# Fitting a helical minibinder to Leptospira RNA pyrophosphohydrolase

The surface this binder covers on RNA pyrophosphohydrolase from Leptospira mixes two kinds of chemistry. Strands offer arginines and other polar side chains, while loops and helices present phenylalanines, prolines and leucines among further charges.

The target sequence: MDDRDILRIMTDKPYRKNVGMVVFNSSGKVIVGERVQFPGSWQFPQGGIDEGEDYLEAAKRELYEEIGVKKATYVTEYPDWIPYDFPNSLGLNSHLQKFRGQLQRWILFYWDGTLEECDLLHHEQEFLTIQFMEIEDTIQSVVEFKKEVYAKFVPLFKSAIQNYIAENSKSK

The starting design, a 79-residue minibinder: SALDDFLAFLESARPIANPSDQKFLDEQAAALRNGPGTLEDMIKSFFAVKRRLTAPEFQEKLVEAQNFLEIAYDLKKDQ

Predicted structure:
């Protein structure tokens, strides 16, 4: 439905569908990981959406695969798909030119666990290490071509995190 | 292919490099052509090149090559 409409708007190349997951704890900090293959490259967990797969189910699957978290509580999501175009790097993009870029959904989860409760080795290892970070600091830590995507959802999620924590501290 | 694109990156750095670094780049390309040429092989080669080619004139190409490899890695992982 929305996927087909988005693909028709693209000129001569489709976007590849993807989902990203922001997981915050009771201190309002978010999980980011340093990629095994790219030292110094920190990002939120993310992964592709399989053909016919619901994007919320993809988010839960990828979160479990990448950091071993199963019992995170859905809080909210960015209300639309966020496209980003692959940079026209190298000028020799014959293989990557099948796709214009990625089309992402971003999901916010609450999980008040510890880093020791995570499992980075459950599936093929994506992250060498993980840490809790202030959400606004993640924009500086991510690779340059993803900074615009983060800039779109981070302000919304920062507000959602603050509201969630305020509401949960009052629920007693 | 992703390998062809990465080999083109090595070739594009070659004219800027001194003769010793040109030989190094040729050795990297040969190793990739003669081996399995996997994405992991390309990433290892990239970091070897990055450690060696530290002069400012290489930095834009190194950023572009890393972007390429990170994109290729994201696309492969999701298969």
């Amino acid at each position: 439905m929305d996927d087909r409409d988005i693909l028709r708007i693209m000129t001569d190349k489709p976007y590849r569908k993807n989902v990203g997951m922001v997981v915050f704890n009771s201190s309002g900090k978010v999980i980011v990981g340093e990629r095994v293959q790219f030292p110094g490259s920190w990002q939120f967990p993310q992964g592709g959406i399989d053909e016919g797969e619901d994007y919320l189910e993809a988010a839960k699957r990828e979160l479990y695969e990448e950091i071993g978290v199963k019992k995170a509580t859905y809080v909210t999501e960015y209300p639309d798909w966020i496209p980003y175009d692959f940079p026209n790097s190298l000028g020799l993009n014959s293989h990557l030119q099948k796709f214009r870029g990625q089309l992402q959904r971003w999901i916010l989860f609450y999980w008040d666990g510890t880093l020791e409760e995570c499992d980075l080795l459950h599936h093929e290892q994506e992250f060498l290490t993980i840490q809790f970070m202030e959400i606004e600091d993640t924009i500086q830590s991510v690779v340059e071509f993803k900074k615009e995507v983060y800039a779109k959802f981070v302000p919304l999620f920062k507000s959602a995190i603050q509201n969630y924590i305020a509401e949960n501290s009052k629920s007693k | 292919s992703a390998l062809d694109d990465f080999l083109a990156f090595l070739e594009s750095a070659r004219p800027i490099a001194n003769p010793s670094d040109q030989k190094f780049l040729d050795e990297q390309a040969a190793a990739l052509r003669n081996g399995p040429g996997t994405l992991e092989d390309m990433i290892k080669s990239f970091f070897a090149v990055k450690r060696r080619l530290t002069a400012p004139e290489f930095q834009e190409k190194l950023v572009e090559a890393q972007n390429f490899l990170e994109i290729a890695y994201d696309l492969k992982k999701d298969q």

The binder meets this surface mainly through helix 4, with support from helices 1 and 3. All structures here are predicted, and every binding outcome is computed from them rather than measured. Each round makes substitutions in the reference, the best design so far.

## Helices 1 and 4 beside the target's leucines

What does Ala2Leu + Asp5Glu do in helix 1, where Ala2 grazes target His95 and Asp5 skims the stretch from Leu90 to His95? Predicted affinity is essentially unchanged, so the starting design remains the reference. Leu2 reaches target Leu96 and Glu5 rests against Leu92, with no apparent net benefit.

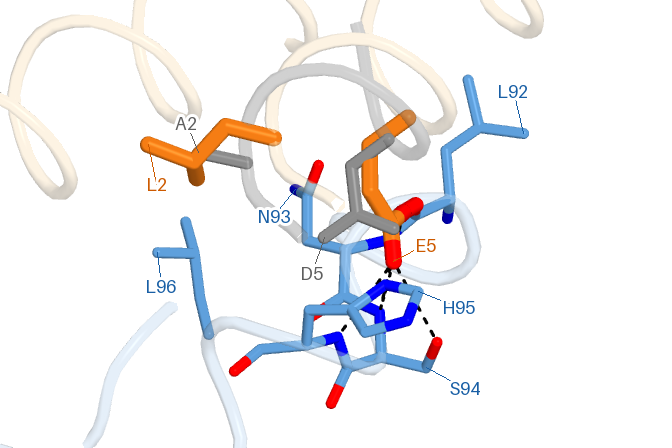
Ala2Leu and Asp5Glu near target Leu92, His95 and Leu96, with old side chains gray, new ones orange and target residues blue. Here and below, any dashes link polar atoms that lie close in one sampled model; the discussion ignores those that don't recur across predictions.

How about Ala2Leu + Ala65Ser + Phe68Leu? Ala2 and Ala65 lightly touch target His95 and Leu90, respectively, and Phe68 lies against Leu90 and Leu96. This design is predicted to bind better and becomes the reference. Leu2 only grazes His95, Leu68 brushes Leu96 and Ser65 has no lasting partner, but binder Val63 now meets target Glu144. A smaller residue at 68 may let helix 4 settle differently, though no substitution can be credited alone.

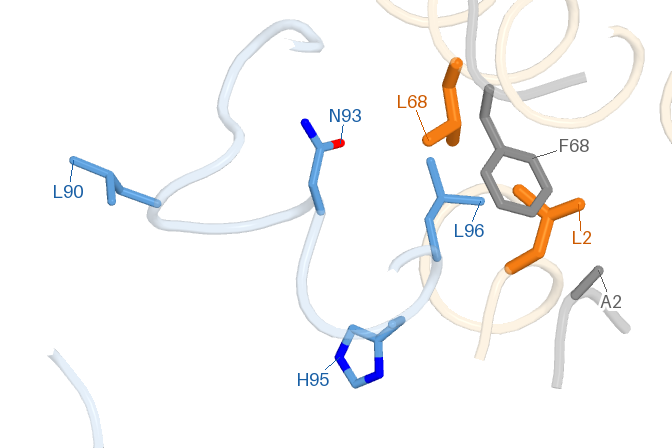
Phe68Leu and Ala2Leu beside target Leu90, His95 and Leu96.

What follows from Asn67Leu + Leu68Phe, when Asn67 sits against target Pro87 and Phe145 and Leu68 brushes Leu96? Predicted affinity falls. Phe68 regains firmer contact with Leu96, but Leu67 keeps only Phe145, and binder Val63 leaves target Glu144. Either lost polarity at 67 or restored bulk at 68 could be responsible.

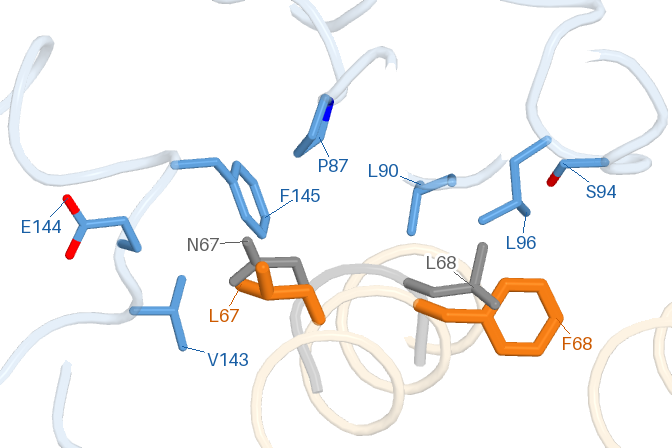
Asn67Leu and Leu68Phe among target Pro87, Leu96 and Phe145.

## Charged positions and the rim

Where does Asp5Glu + Val63Glu lead, with Asp5 just reaching target Leu92 and Val63 resting on Glu144? The variant is expected to be a weaker binder. Glu5 grazes target Leu90, while Glu63 puts a negative charge beside that of Glu144. Repulsion between these carboxylates is the likeliest cost.

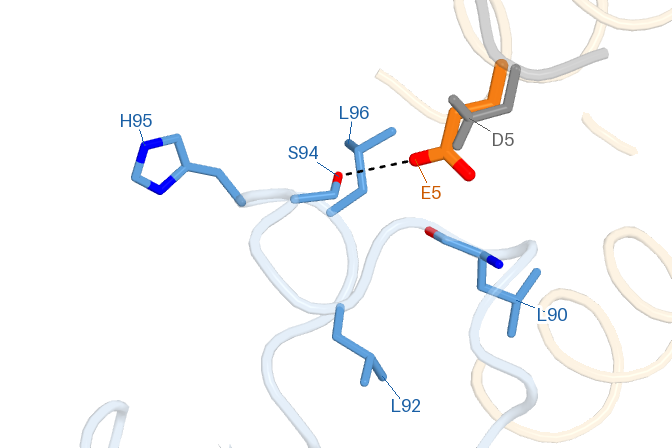
Asp5Glu near target Leu90, Leu92 and His95.

What happens with Leu68Met + Glu70Phe? Leu68 brushes target Leu96, whereas Glu70 forms a salt bridge with Arg35, hydrogen-bonds to Ser41 and touches Phe38 and Val143. Predicted affinity falls sharply. Met68 makes only glancing contacts, and Phe70 lies among target Arg35, Phe38, Val143 and Phe145. The ring cannot replace either polar interaction, which probably matters most, although contacts also change at binder Val63 and Lys77.

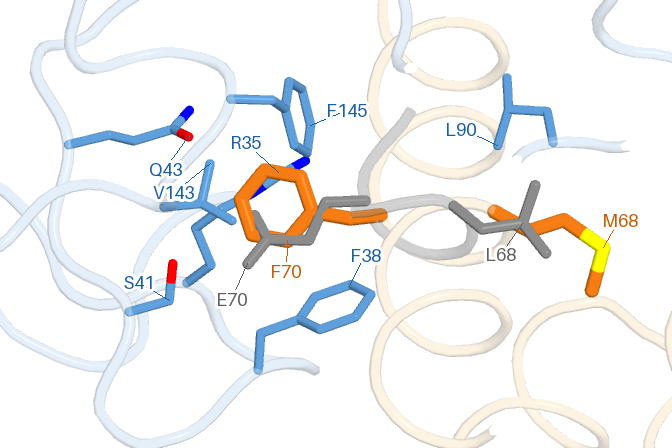
Glu70Phe and Leu68Met with target Arg35, Phe38, Ser41 and Leu90.

Does Leu2Ala + Glu40Ser matter, given that Leu2 only grazes target His95 and Glu40, in helix 3, only grazes Gln37? The design is predicted to bind worse. Ala2 has no stable contact, Ser40 still brushes Gln37, and binder Val63 loses target Glu144. Such faint local changes do not readily explain the result.

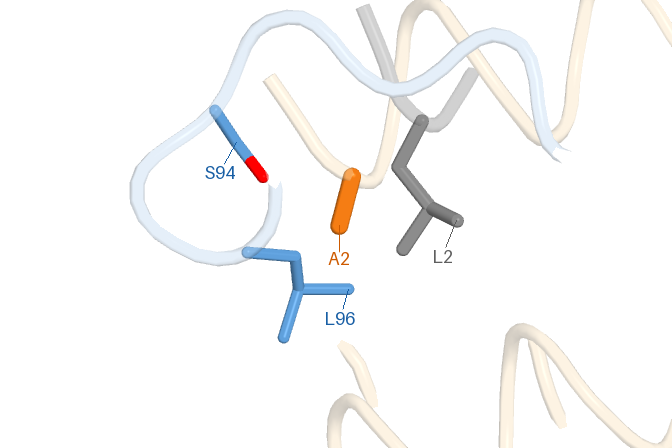
Leu2Ala near target Ser94 and Leu96.

## The middle of helix 4

What comes of Pro56Ser + Asn67Asp? Pro56 has no regular target partner, and Asn67 touches Pro87 and Phe145. Predicted affinity rises, and both substitutions enter the reference. Asp67 sits against target Glu144 and Phe145 and hydrogen-bonds to the Phe145 backbone. Carboxylates are good acceptors for backbone NH groups, making this a plausible cause, though Ser56 could act indirectly through the helix.

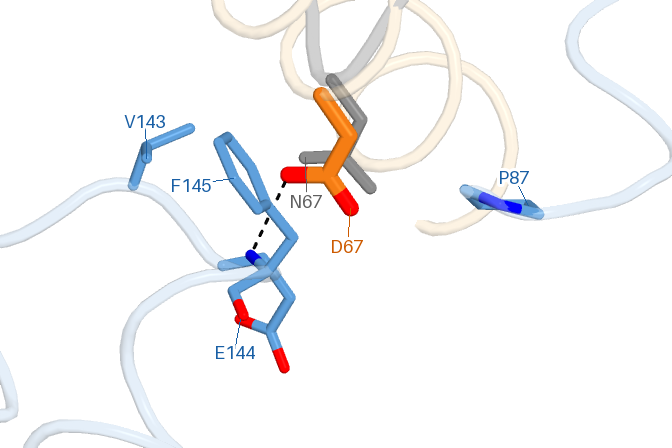
Asn67Asp beside target Pro87, Glu144 and Phe145.

How does Asp4Glu + Ala72Gln fare, when Asp4 stays clear of the target and Ala72 just reaches Leu96? It is expected to be a much weaker binder. Glu4 remains unengaged, while Gln72 presses against Leu96. A larger, polar side chain may fit poorly beside this leucine.

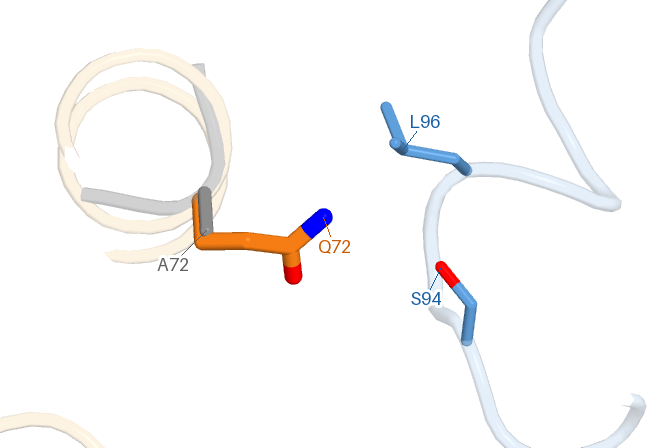
Ala72Gln next to target Ser94 and Leu96.

And Asp4Glu + Ile71Met, which changes the same unengaged aspartate along with an isoleucine nestled against target Phe86, Pro87 and Phe145? This variant is predicted to bind better and takes over as the reference. Glu4 still has no lasting contact, and Met71 keeps the same partners, so the contacts alone offer no explanation. Flexible, unbranched methionine may follow this hydrophobic patch more closely.

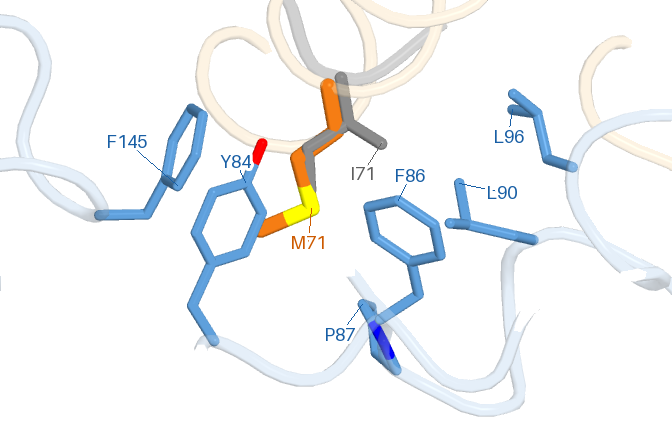
Ile71Met among target Phe86, Pro87 and Phe145.

## The binder's C-terminus and the target's Phe38 loop

What is the effect of Asp74Tyr + Asp78Tyr + Gln79Val? Asp74 forms salt bridges with target Arg35 and Lys146, Asp78 has hydrogen bonds involving Arg16, Asn18 and Gly48, and Gln79 hydrogen-bonds to His95. Predicted affinity falls steeply. The variant cannot be placed reliably, so its new contacts are unknown. Replacing compact acids with bulky rings probably disrupts the polar network, but the individual costs cannot be separated.

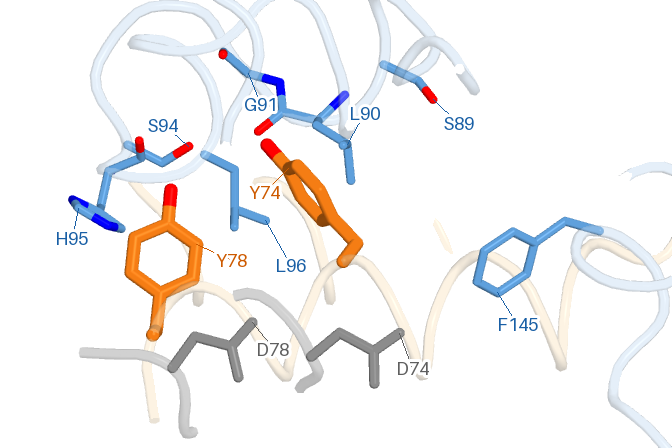
Asp74Tyr and Asp78Tyr, with the variant laid onto the earlier design's pose and target Leu90, His95 and Phe145 drawn.

What about Ile43Tyr + Leu69Phe, where Ile43 in helix 3 touches target Gln37 and Phe38, and Leu69 also meets Phe38? The design is predicted to bind far worse. Its position on the target is again uncertain. One possibility is that the added rings crowd a loop that aliphatic side chains accommodate.

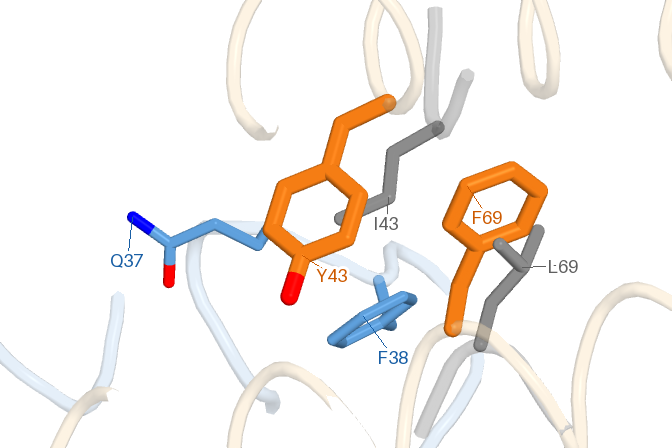
Ile43Tyr and Leu69Phe around target Gln37 and Phe38.

## Around target Phe145 and Gln37

What does Asp67Asn + Met71Ile do? In the reference, Asp67 hydrogen-bonds to the backbone of target Glu144 and Phe145, and Met71 contacts Phe86, Pro87 and Phe145. The result is expected to be a much weaker binder. Asn67 touches Phe145 without those bonds, while Ile71 keeps methionine's partners. Since binder Ser56 and Glu4 are still present, this points to positions 67 and 71, taken together, as the source of the earlier gains.

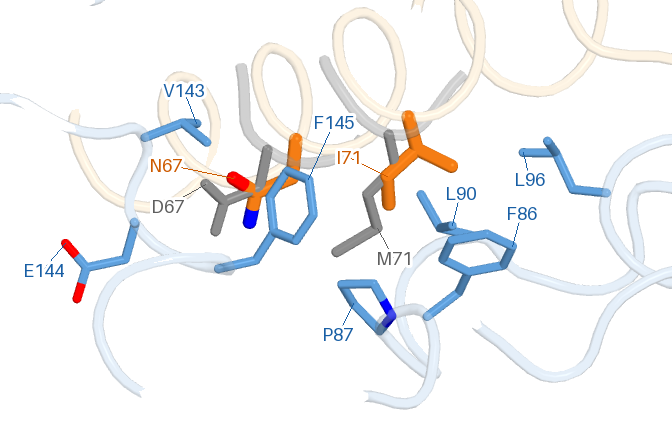
Asp67Asn and Met71Ile with target Phe86, Pro87, Glu144 and Phe145.

How does Asp67Ser + Met71Ile compare, starting from those same backbone bonds and hydrophobic contacts? Predicted affinity falls relative to the reference, though less than in the previous round. Ser67 touches Phe145 without the hydrogen bonds, and Ile71 adds target Leu96. The two variants differ only at 67, so serine seems better tolerated than asparagine here, perhaps because it is smaller.

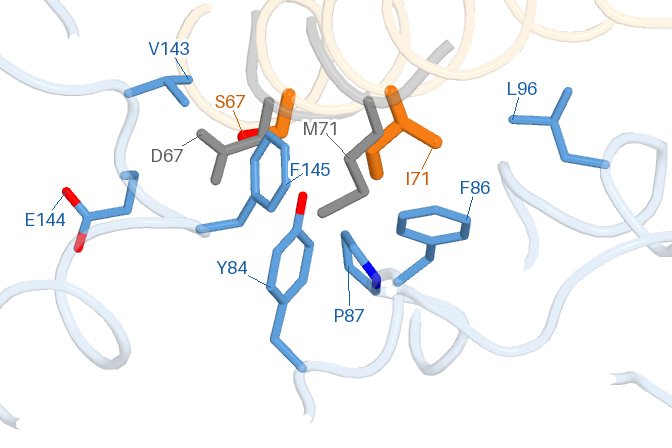
Asp67Ser and Met71Ile with target Phe86, Leu96 and Phe145.

Where does Gln66Val + Met71Leu take the design? Gln66 skims target Phe38, Ser41 and Val143, while Met71 occupies its hydrophobic patch. The variant is predicted to bind much worse. Val66 rests on Phe38, Leu71 misses Pro87, and binder Val63 and Asp67 both lose target Glu144. Leucine's shape or valine's low helix propensity might alter how helix 4 sits.

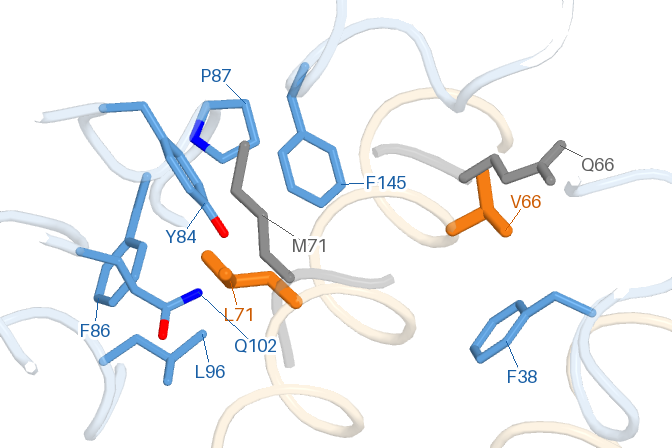
Gln66Val and Met71Leu near target Phe38, Phe86, Pro87 and Phe145.

What results from Asp67Pro + Tyr73Leu, with Asp67 bonded to the target backbone and Tyr73 lying across Arg35, Gln37 and Phe38? Predicted affinity falls a long way. Leu73 keeps tyrosine's partners, but Pro67 retains only its contact with Phe145, and binder Val63 leaves Glu144. Proline's side chain cannot form the hydrogen bonds and may distort the helix, making it the likelier cause.

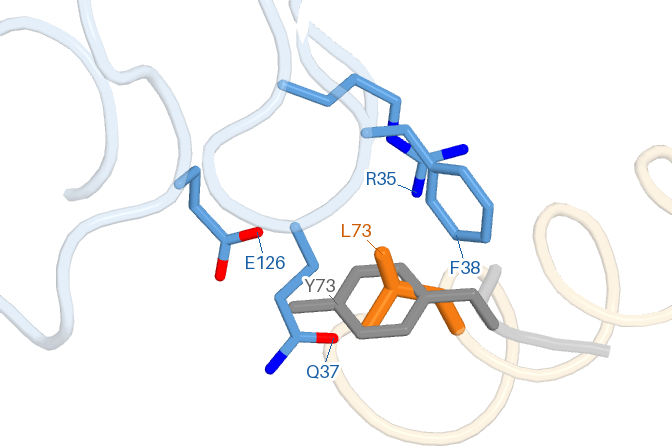
Tyr73Leu beside target Arg35, Gln37 and Phe38.

How does Ala31Lys + Glu40Lys + Ala72Gln play out? Ala31, in helix 2, and Glu40 have no persistent target contact in this reference, and Ala72 grazes Leu96. The design is expected to be a far weaker binder. Lys31 stays unengaged, Lys40 meets target Gln37, Gln72 only brushes Leu96, and binder Asp67 loses its hold on Glu144. Both rounds containing Ala72Gln show large predicted losses, which casts suspicion on it without isolating it.

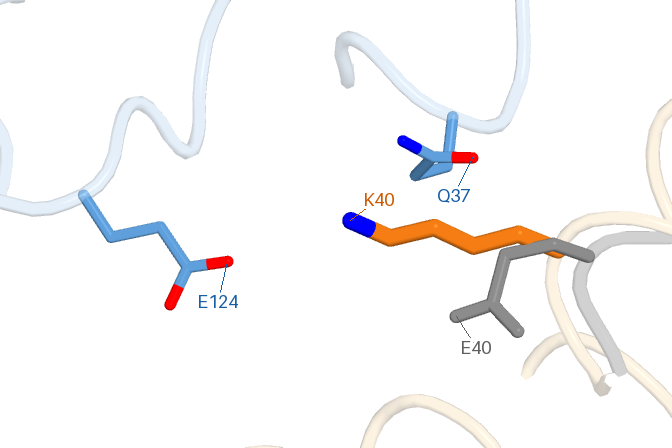
Glu40Lys near target Gln37 and Glu124.

## The whole interface

The best design comes from the ninth round and carries Ala2Leu + Asp4Glu + Pro56Ser + Ala65Ser + Asn67Asp + Phe68Leu + Ile71Met. It is predicted to bind far better than the start, with a confidently modelled interface.

Its sequence: SLLEDFLAFLESARPIANPSDQKFLDEQAAALRNGPGTLEDMIKSFFAVKRRLTASEFQEKLVESQDLLEMAYDLKKDQ

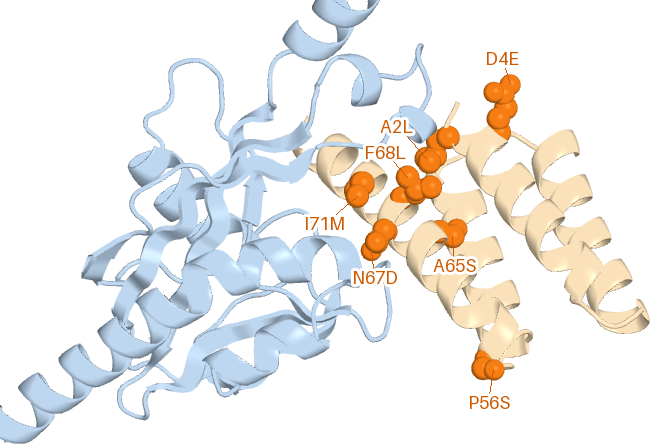
The final complex, with the target pale blue, the binder pale orange and side chains that differ from the start as orange spheres.

The predictions favor a helix that offers acids to the target's polar sites. Binder Asp67 engages the backbone of Glu144 and Phe145, Glu70 meets Arg35 and Ser41, Asp74 pairs with Arg35 and Lys146, and Asp78 reaches Arg16, Asn18 and Gly48. Binder Lys77, never varied, adds salt bridges to target Glu66 and Glu126.

At the hydrophobic sites, they favor methionine at binder position 71 against Phe86, Pro87 and Phe145, leucine at 68 beside Leu90, and aliphatic Ile43 and Leu69 around Phe38, which binder Phe47 and Tyr73 also touch. Position 72 appears best kept small.

They disfavor an acid at 63 beside target Glu144, proline at 67, and aromatic replacements for the interface acids or for Ile43 and Leu69. Because the substitutions come in groups, these preferences are firmer for the combinations than for any single residue.